An antibody Fv against an NleG family effector

The surface we are looking at is a stretch of largely hydrophobic loops, edged by helices and a few acidic side chains. It belongs to a T3SS effector of the NleG family from Citrobacter braakii.

Here is the target: MICGIYSSAVAASPLERIQNRIDAYSFSVEKAGFPATEEHLTCPITFEVPKIGIFARTSLQSDICCLYDAAALKYLVGQRLAHPLSQEKITISHILHPEQCHFNYEKGHFMISIK

And here is the starting Fv: VH: EVQLVQSGAEVKKPGASVKVSCKASGYTISGYPMYWVRQAPGQGLEWIGEIELYLDLINFNEKFKSRATLTVDTSTSTAYLELSSLRSEDTAVYYCARRGRDTYWGQGTLVTVSS VL: DIQMTQSPSSLSASVGDRVTITCKASQNVAFILAWFQQKPGKAPKGLIRSASKLLSGVPSRFSGSGSGTDFTLTISSLQPEDFATYYCQQYYSKSQTFGQGTKVEIK

This is the structural model for those sequences.
Amino acid sequence: MICGIYSSAVAASPLERIQNRIDAYSFSVEKAGFPATEEHLTCPITFEVPKIGIFARTSLQSDICCLYDAAALKYLVGQRLAHPLSQEKITISHILHPEQCHFNYEKGHFMISIK
Amino acid sequence: EVQLVQSGAEVKKPGASVKVSCKASGYTISGYPMYWVRQAPGQGLEWIGEIELYLDLINFNEKFKSRATLTVDTSTSTAYLELSSLRSEDTAVYYCARRGRDTYWGQGTLVTVSS
Amino acid sequence: DIQMTQSPSSLSASVGDRVTITCKASQNVAFILAWFQQKPGKAPKGLIRSASKLLSGVPSRFSGSGSGTDFTLTISSLQPEDFATYYCQQYYSKSQTFGQGTKVEIK
Repeated sequence: MICGIYSSAVAASPLERIQNRIDAYSFSVEKAGFPATEEHLTCPITFEVPKIGIFARTSLQSDICCLYDAAALKYLVGQRLAHPLSQEKITISHILHPEQCHFNYEKGHFMISIK
Repeated sequence: EVQLVQSGAEVKKPGASVKVSCKASGYTISGYPMYWVRQAPGQGLEWIGEIELYLDLINFNEKFKSRATLTVDTSTSTAYLELSSLRSEDTAVYYCARRGRDTYWGQGTLVTVSS
Repeated sequence: DIQMTQSPSSLSASVGDRVTITCKASQNVAFILAWFQQKPGKAPKGLIRSASKLLSGVPSRFSGSGSGTDFTLTISSLQPEDFATYYCQQYYSKSQTFGQGTKVEIK
């Protein structure tokens, strides 16, 4: 139905798509029960363990990922602000599904799973 | 208890280099960003740079970028600021500080540059 | 660089007064702002992170507010130990910057 495509149905803007991905991939940190220590579950932006967390790349040039406070990351995206650590524009490629990340005990941080 | 203990006062001639140490105790030095600040006599605070080992990031104030080096020796839990090509305007108290849930500061190191 | 401008540069106040210090950023720094207290001859002491979060051991008479470009530090009832210089710092950008400081003096 061609007429339904152009009515009040609005395609998500690029910013909305990033916000929606954060919402879709976020999770309760307490209920997830990660075996990592509190230090590694601490958001690098807020310096608190988030209630609702999201895995994200700090930089697209690195396999390192961190657990972020979902609300803090959404705020930066909504304000069109860069990632404060890498100064990269926050894109949909920065936002990771939990299954894309694992804790590397040798390096002491989260890494993107290869593949 | 977190403590940052800095090396003693230094007197240098113009053109020399200085290396200020900051020994951390009470936490794992590689787990938190360490930054450096200086304060010239009667002046405010000036940020020099920050090192974040776990994210492989080092950032500098543009003013110091060509002359400053930040390192961390994890085996001795000691951070270092090296500043080269010293001038009289580099006379200041130099501080190390740890960013995190709480902020901790070293006691300061007076560096005097005089001919 | 993002410039941080504090107002006022200095003020005189009495014990018990409510003191308000403002900090304006030249660009949006989100909530990524800290406040520090410094007494003569001493290292700075952290008061507030993330614009409004009190650090451990900081008395509840201190509070911070704001986001974006406009921030406020408030001391609800000034105490004798609060006479000091106060600095804001944005740590949002890769080149972090301090405000010029606000000296709070006894009246």

Binder residues are labelled HC or LC, for heavy or light chain, and numbered sequentially along each; unlabelled residues are the target's. Every structure and change in binding here is computed, not measured. Each trial mutates the best design so far, the incumbent, and is compared with it.

We begin with HC G100R/LC K53L. The glycine grazes F47, and the lysine makes a salt bridge with E48. Upon these mutations, the complex is predicted to form far less readily. No reliable pose emerges. Crowding near F47 or the missing charge could be responsible, and we cannot separate them. We keep the starting design.

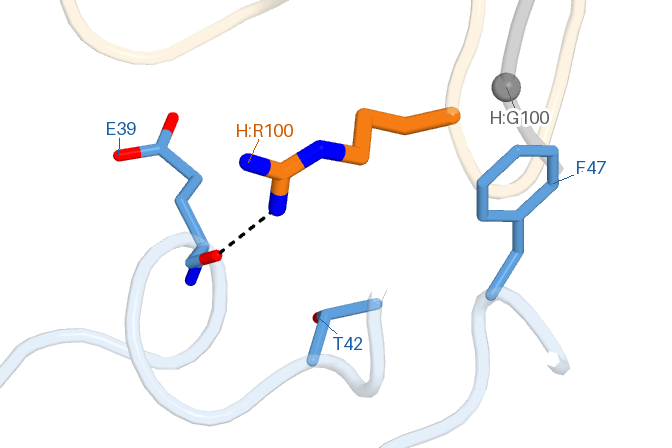
HC G100R near E39, T42 and F47, with the old side chain gray, the new one orange and the target's residues blue. Throughout, dashed lines are the polar contacts of just the one model drawn; the text counts only contacts that most of the models share.

Next is HC G31R, in CDR-H1, where the glycine just brushes E39. Edited this way, the binder is expected to bind more strongly. The arginine lies against E39 and H40, hydrogen bonding to H40 and the E39 backbone. A long, positive side chain probably suits this acidic helical edge. This becomes the incumbent.

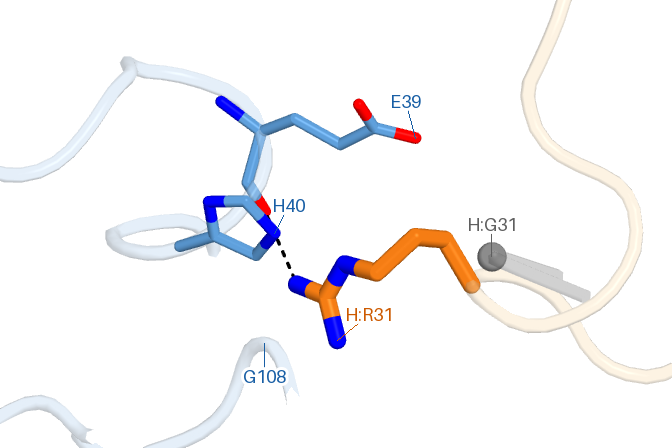
HC G31R with E39, H40 and G108.

Now take HC L55F/LC F31L. The leucine rests on T58 and L85, the phenylalanine on I45, A72 and Y75. Introducing the pair decreases predicted affinity. HC F55 adds contacts with P44 and C66, but LC L31 finds no steady partner, and the LC K53 salt bridge goes. The light-chain losses may outweigh the new packing. The incumbent stays.

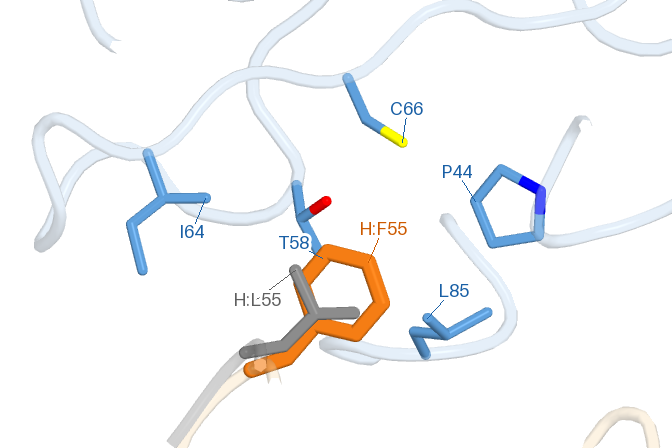
HC L55F with P44, T58, I64, C66 and L85.

What about LC F31L alone, changing that CDR-L1 ring on I45, A72 and Y75? What it does to modelled binding is weaken it sharply. Leucine hardly reaches Y75, so this patch seems to need the ring's breadth. Since the pair fared less badly, HC L55F may have compensated somewhat. We keep the phenylalanine.

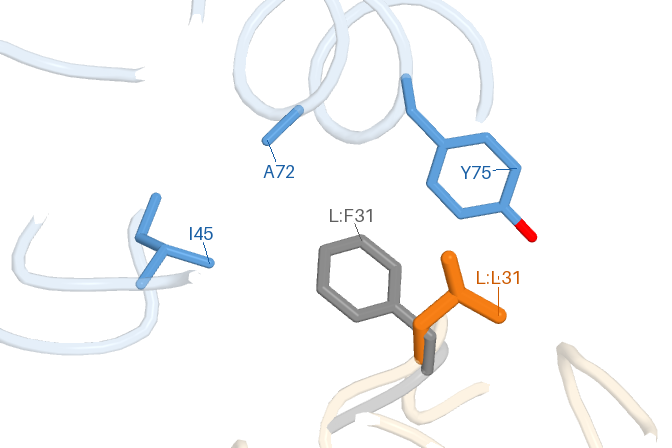
LC F31L with I45, A72 and Y75.

In CDR-L2, LC S50G removes a serine that skims I45 and T46. It would seem that this leaves predicted affinity about where it was. Glycine makes no lasting contact, and the serine apparently contributed little. The incumbent stands.

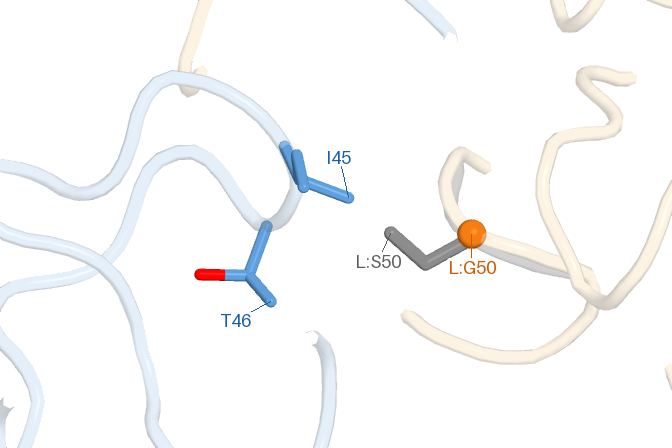
LC S50G with I45 and T46.

LC R49M changes a framework arginine that hydrogen bonds to the T46 backbone, lies on F47 and pairs with E48. In comparison to the incumbent, this binder shows a loss of computed affinity. Methionine retains only F47. Although LC F31 gains T46 and LC Y91 gains F47, packing apparently cannot replace the polar bonds. Arginine stays.

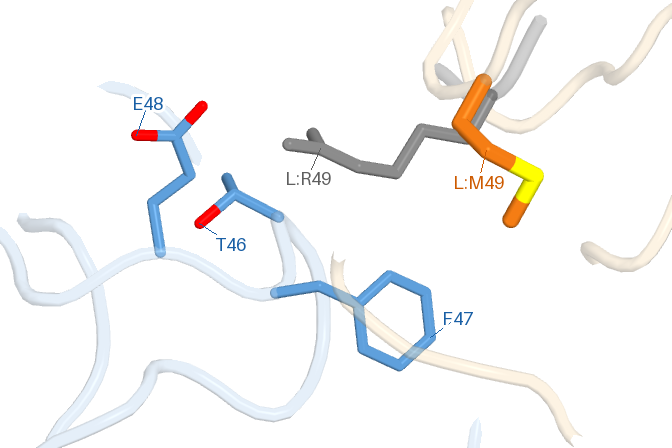
LC R49M with T46, F47 and E48.

Over in CDR-H2, HC Y54N replaces a tyrosine resting on H109. Upon this mutation, the modelled complex forms about as readily. Asparagine only grazes I64, while at E48, LC R49 gains packing and LC K53 loses its salt bridge. The ring looks dispensable, but the incumbent is unchanged.

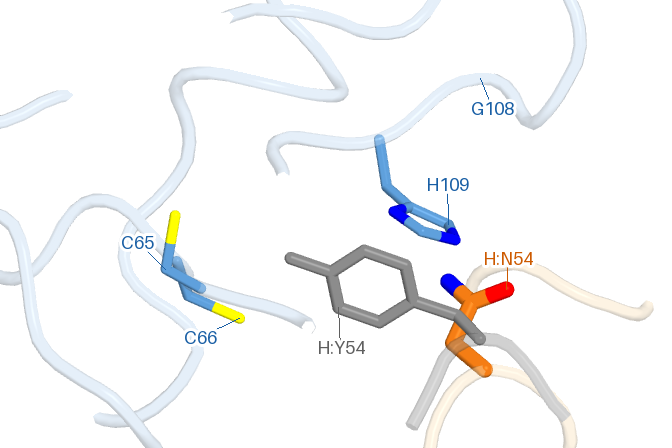
HC Y54N with C65, C66, G108 and H109.

The trial HC Y54V/LC A30G changes that same tyrosine on H109, plus an alanine that sits against Y75. With these mutations, the binder is predicted to bind more strongly. Valine settles on I64, and glycine lightly touches Y75 and L81. LC Y92 gains packing on A82, while HC L57 slips off L85. Smaller residues may let the loops seat better, though neither mutation can take the credit alone. Both go into the new incumbent.

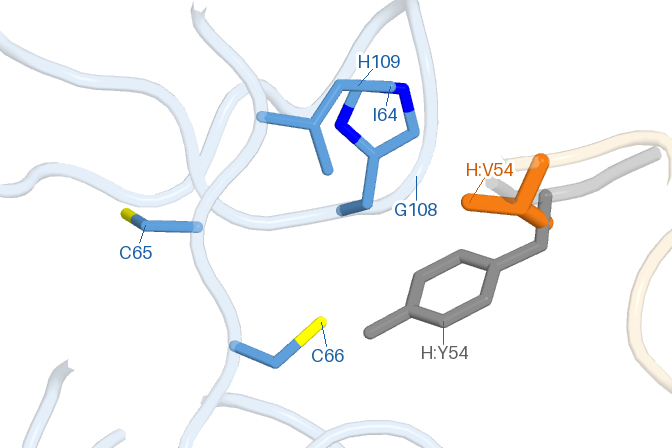
HC Y54V with I64, C65, C66, G108 and H109.

LC G30R now replaces that glycine beside Y75 and L81. Introducing it greatly decreases predicted affinity. The complex has no dependable pose, so we can only suspect that arginine lacks room. Glycine stays.

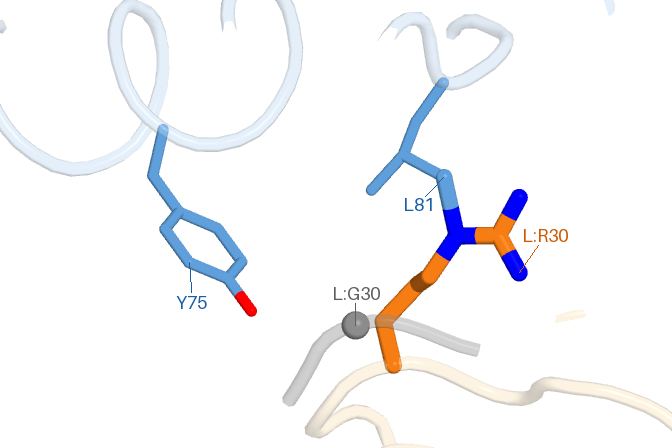
LC G30R with Y75 and L81.

Then comes LC G30S, at the same spot by Y75 and L81. Its computed effect on binding is to weaken it. Serine brushes Y75, L76 and L81; LC F31 picks up A72, but HC V54 leaves I64. Even a small polar group may sit poorly against this hydrophobic helix face. We retain glycine.

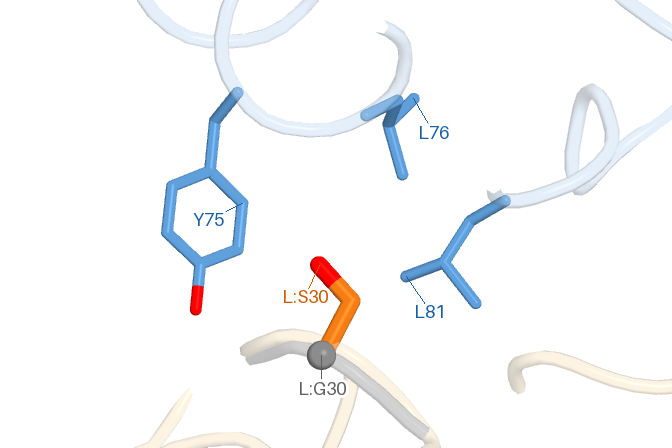
LC G30S with Y75, L76 and L81.

Consider HC L55V/L57N. The first leucine lies on T58 and L85, and the second skims L85 and S86. It would seem that the pair leaves predicted affinity lower. Valine keeps only T58, asparagine hydrogen bonds to the L85 backbone, and again A72 is gained and I64 lost. Reduced hydrophobic cover over L85 is a plausible cause. Both leucines remain.

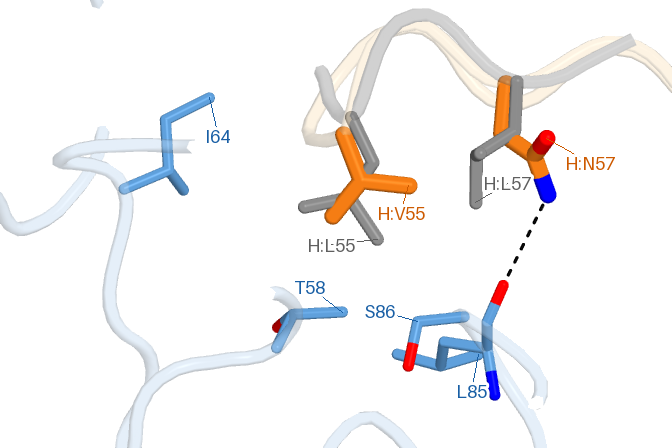
HC L55V/L57N with T58, I64, L85 and S86.

HC T28S alters a CDR-H1 threonine with no steady hold on the target. Compared with the incumbent, the binder shows essentially no change in predicted affinity. Serine makes no stable contact either, which probably explains it, although HC R31 loses a hydrogen bond to the G108 backbone and LC F31 gains A72. We keep threonine.

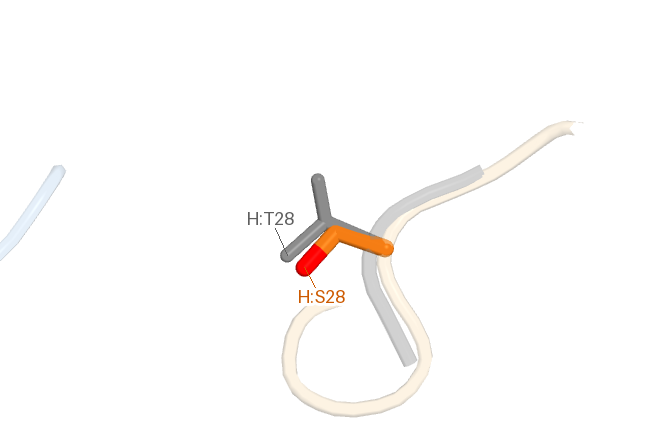
HC T28S, with no target residue near enough to draw.

Now we try HC R31K/LC G30S. In the incumbent, the arginine lies on E39 and H40, forms a salt bridge with E39, and hydrogen bonds to H40 and the G108 backbone; the glycine skims Y75 and L81. Upon these mutations, the complex is expected to form much less readily. Lysine keeps the hydrogen bonds but loses the salt bridge and H40 packing. Serine again brushes the helix, and LC S67 bonds to Y75, but packing on I64 and A82 goes. The drop exceeds that of LC G30S alone, suggesting that arginine's flat guanidinium matters beyond its charge. Neither is kept.

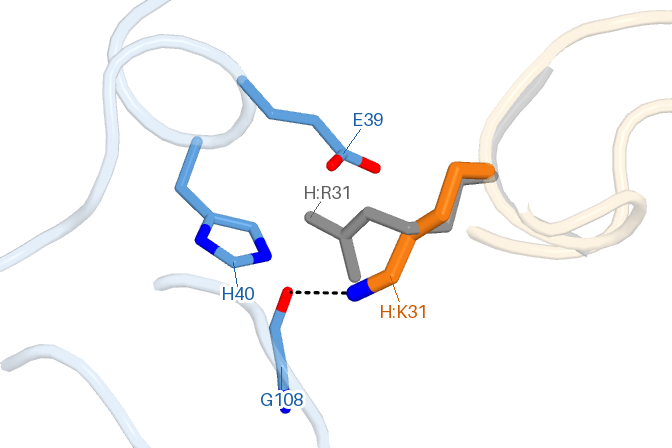
HC R31K with E39, H40 and G108.

HC R31N/LC Y92N changes the same arginine, plus a CDR-L3 tyrosine that covers L81 and A82 and hydrogen bonds to the A82 backbone. So edited, the binder is predicted to bind less strongly. HC N31 manages only a hydrogen bond to E39, LC N92 retains just its main-chain bond to Q87, and HC L55 leaves L85. Both replacements look too short, though we cannot apportion the loss. The incumbent holds.

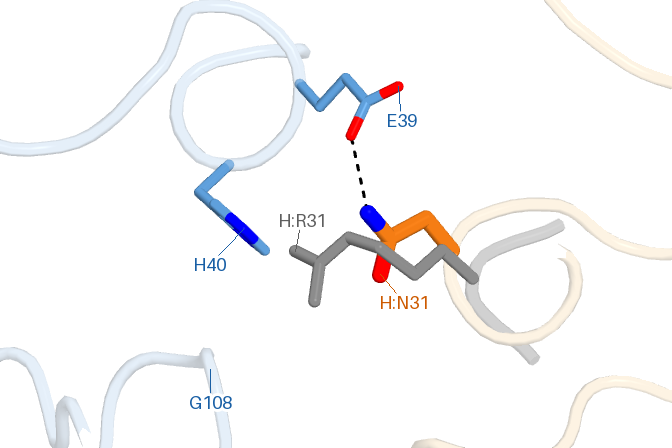
HC R31N with E39, H40 and G108.

HC E52F replaces a CDR-H2 glutamate that has no consistent partner on the target. Introducing it increases modelled affinity. The ring lands on P44, while HC P33 gains F47, HC L57 regains L85 and LC F31 gains A72. Meanwhile HC V54 lets go of I64, and HC L55 of T58 and L85. Trading an idle charge for an aromatic ring likely suits this hydrophobic loop. This is our new incumbent.

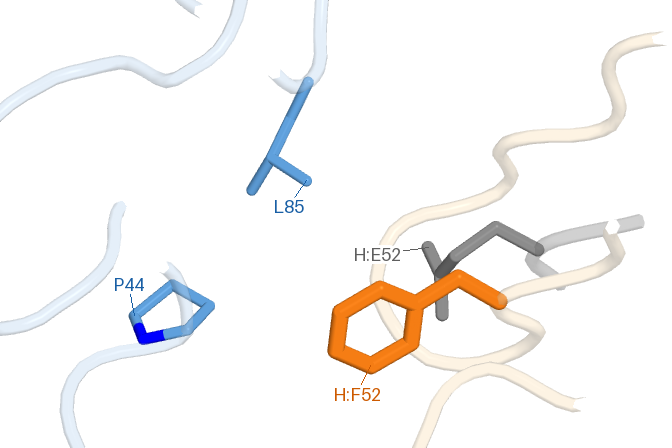
HC E52F with P44 and L85.

With HC Y32A/LC S93T, we change a tyrosine lying on E39 and a serine grazing Q87. What this does to predicted binding is leave it roughly as is. Alanine loses the contact and threonine still grazes Q87, so neither position seems decisive. Neither mutation is carried forward.

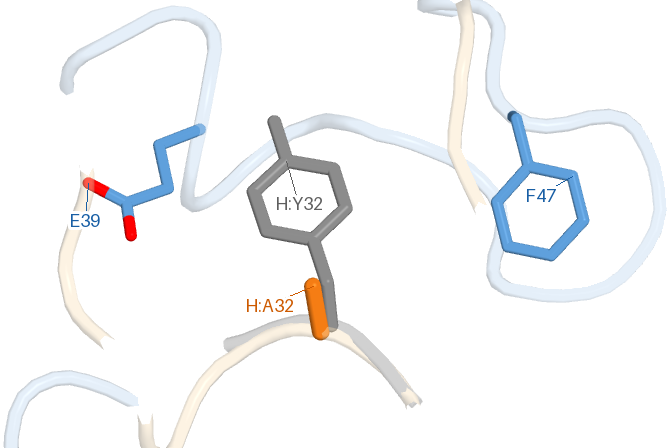
HC Y32A with E39 and F47.

The best design overall therefore carries HC G31R/E52F/Y54V and LC A30G. It is predicted to bind far better than the start, with a confidently modelled interface.

Here is its sequence: VH: EVQLVQSGAEVKKPGASVKVSCKASGYTISRYPMYWVRQAPGQGLEWIGEIFLVLDLINFNEKFKSRATLTVDTSTSTAYLELSSLRSEDTAVYYCARRGRDTYWGQGTLVTVSS VL: DIQMTQSPSSLSASVGDRVTITCKASQNVGFILAWFQQKPGKAPKGLIRSASKLLSGVPSRFSGSGSGTDFTLTISSLQPEDFATYYCQQYYSKSQTFGQGTKVEIK

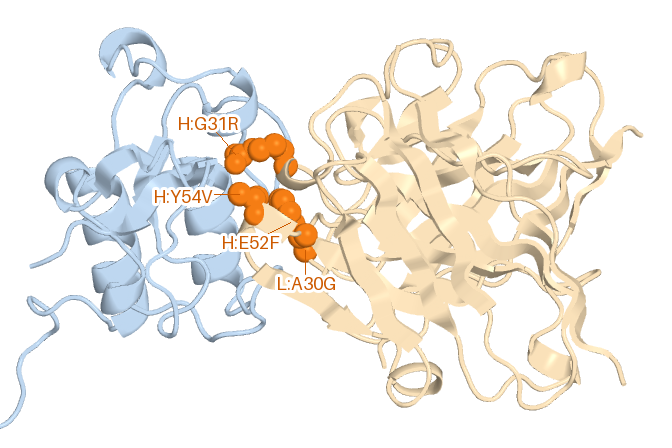
The final complex, with the target pale blue, the binder pale orange and side chains that differ from the start as orange spheres.

So what does this target want? On the hydrophobic surface, the predictions favor aromatic rings: LC F31 over I45, A72 and Y75, and HC F52 on P44. On the less direct evidence of paired mutations, they also favor LC Y92 across L81 and A82, and sizeable hydrophobic residues at HC 55 and 57, near C66 and L85. At the acidic edges they favor arginine, with HC R31 at E39 and H40, and LC R49 at E48 and the T46 backbone.

HC 28, 32 and 54 and LC 50 and 93 appear tolerant of the changes tried. Beside Y75, the predictions favor glycine at LC 30 over serine or arginine. They also argue against combining HC G100R with LC K53L, shrinking the LC 31 ring, or replacing either of those two edge arginines, even with lysine at HC 31.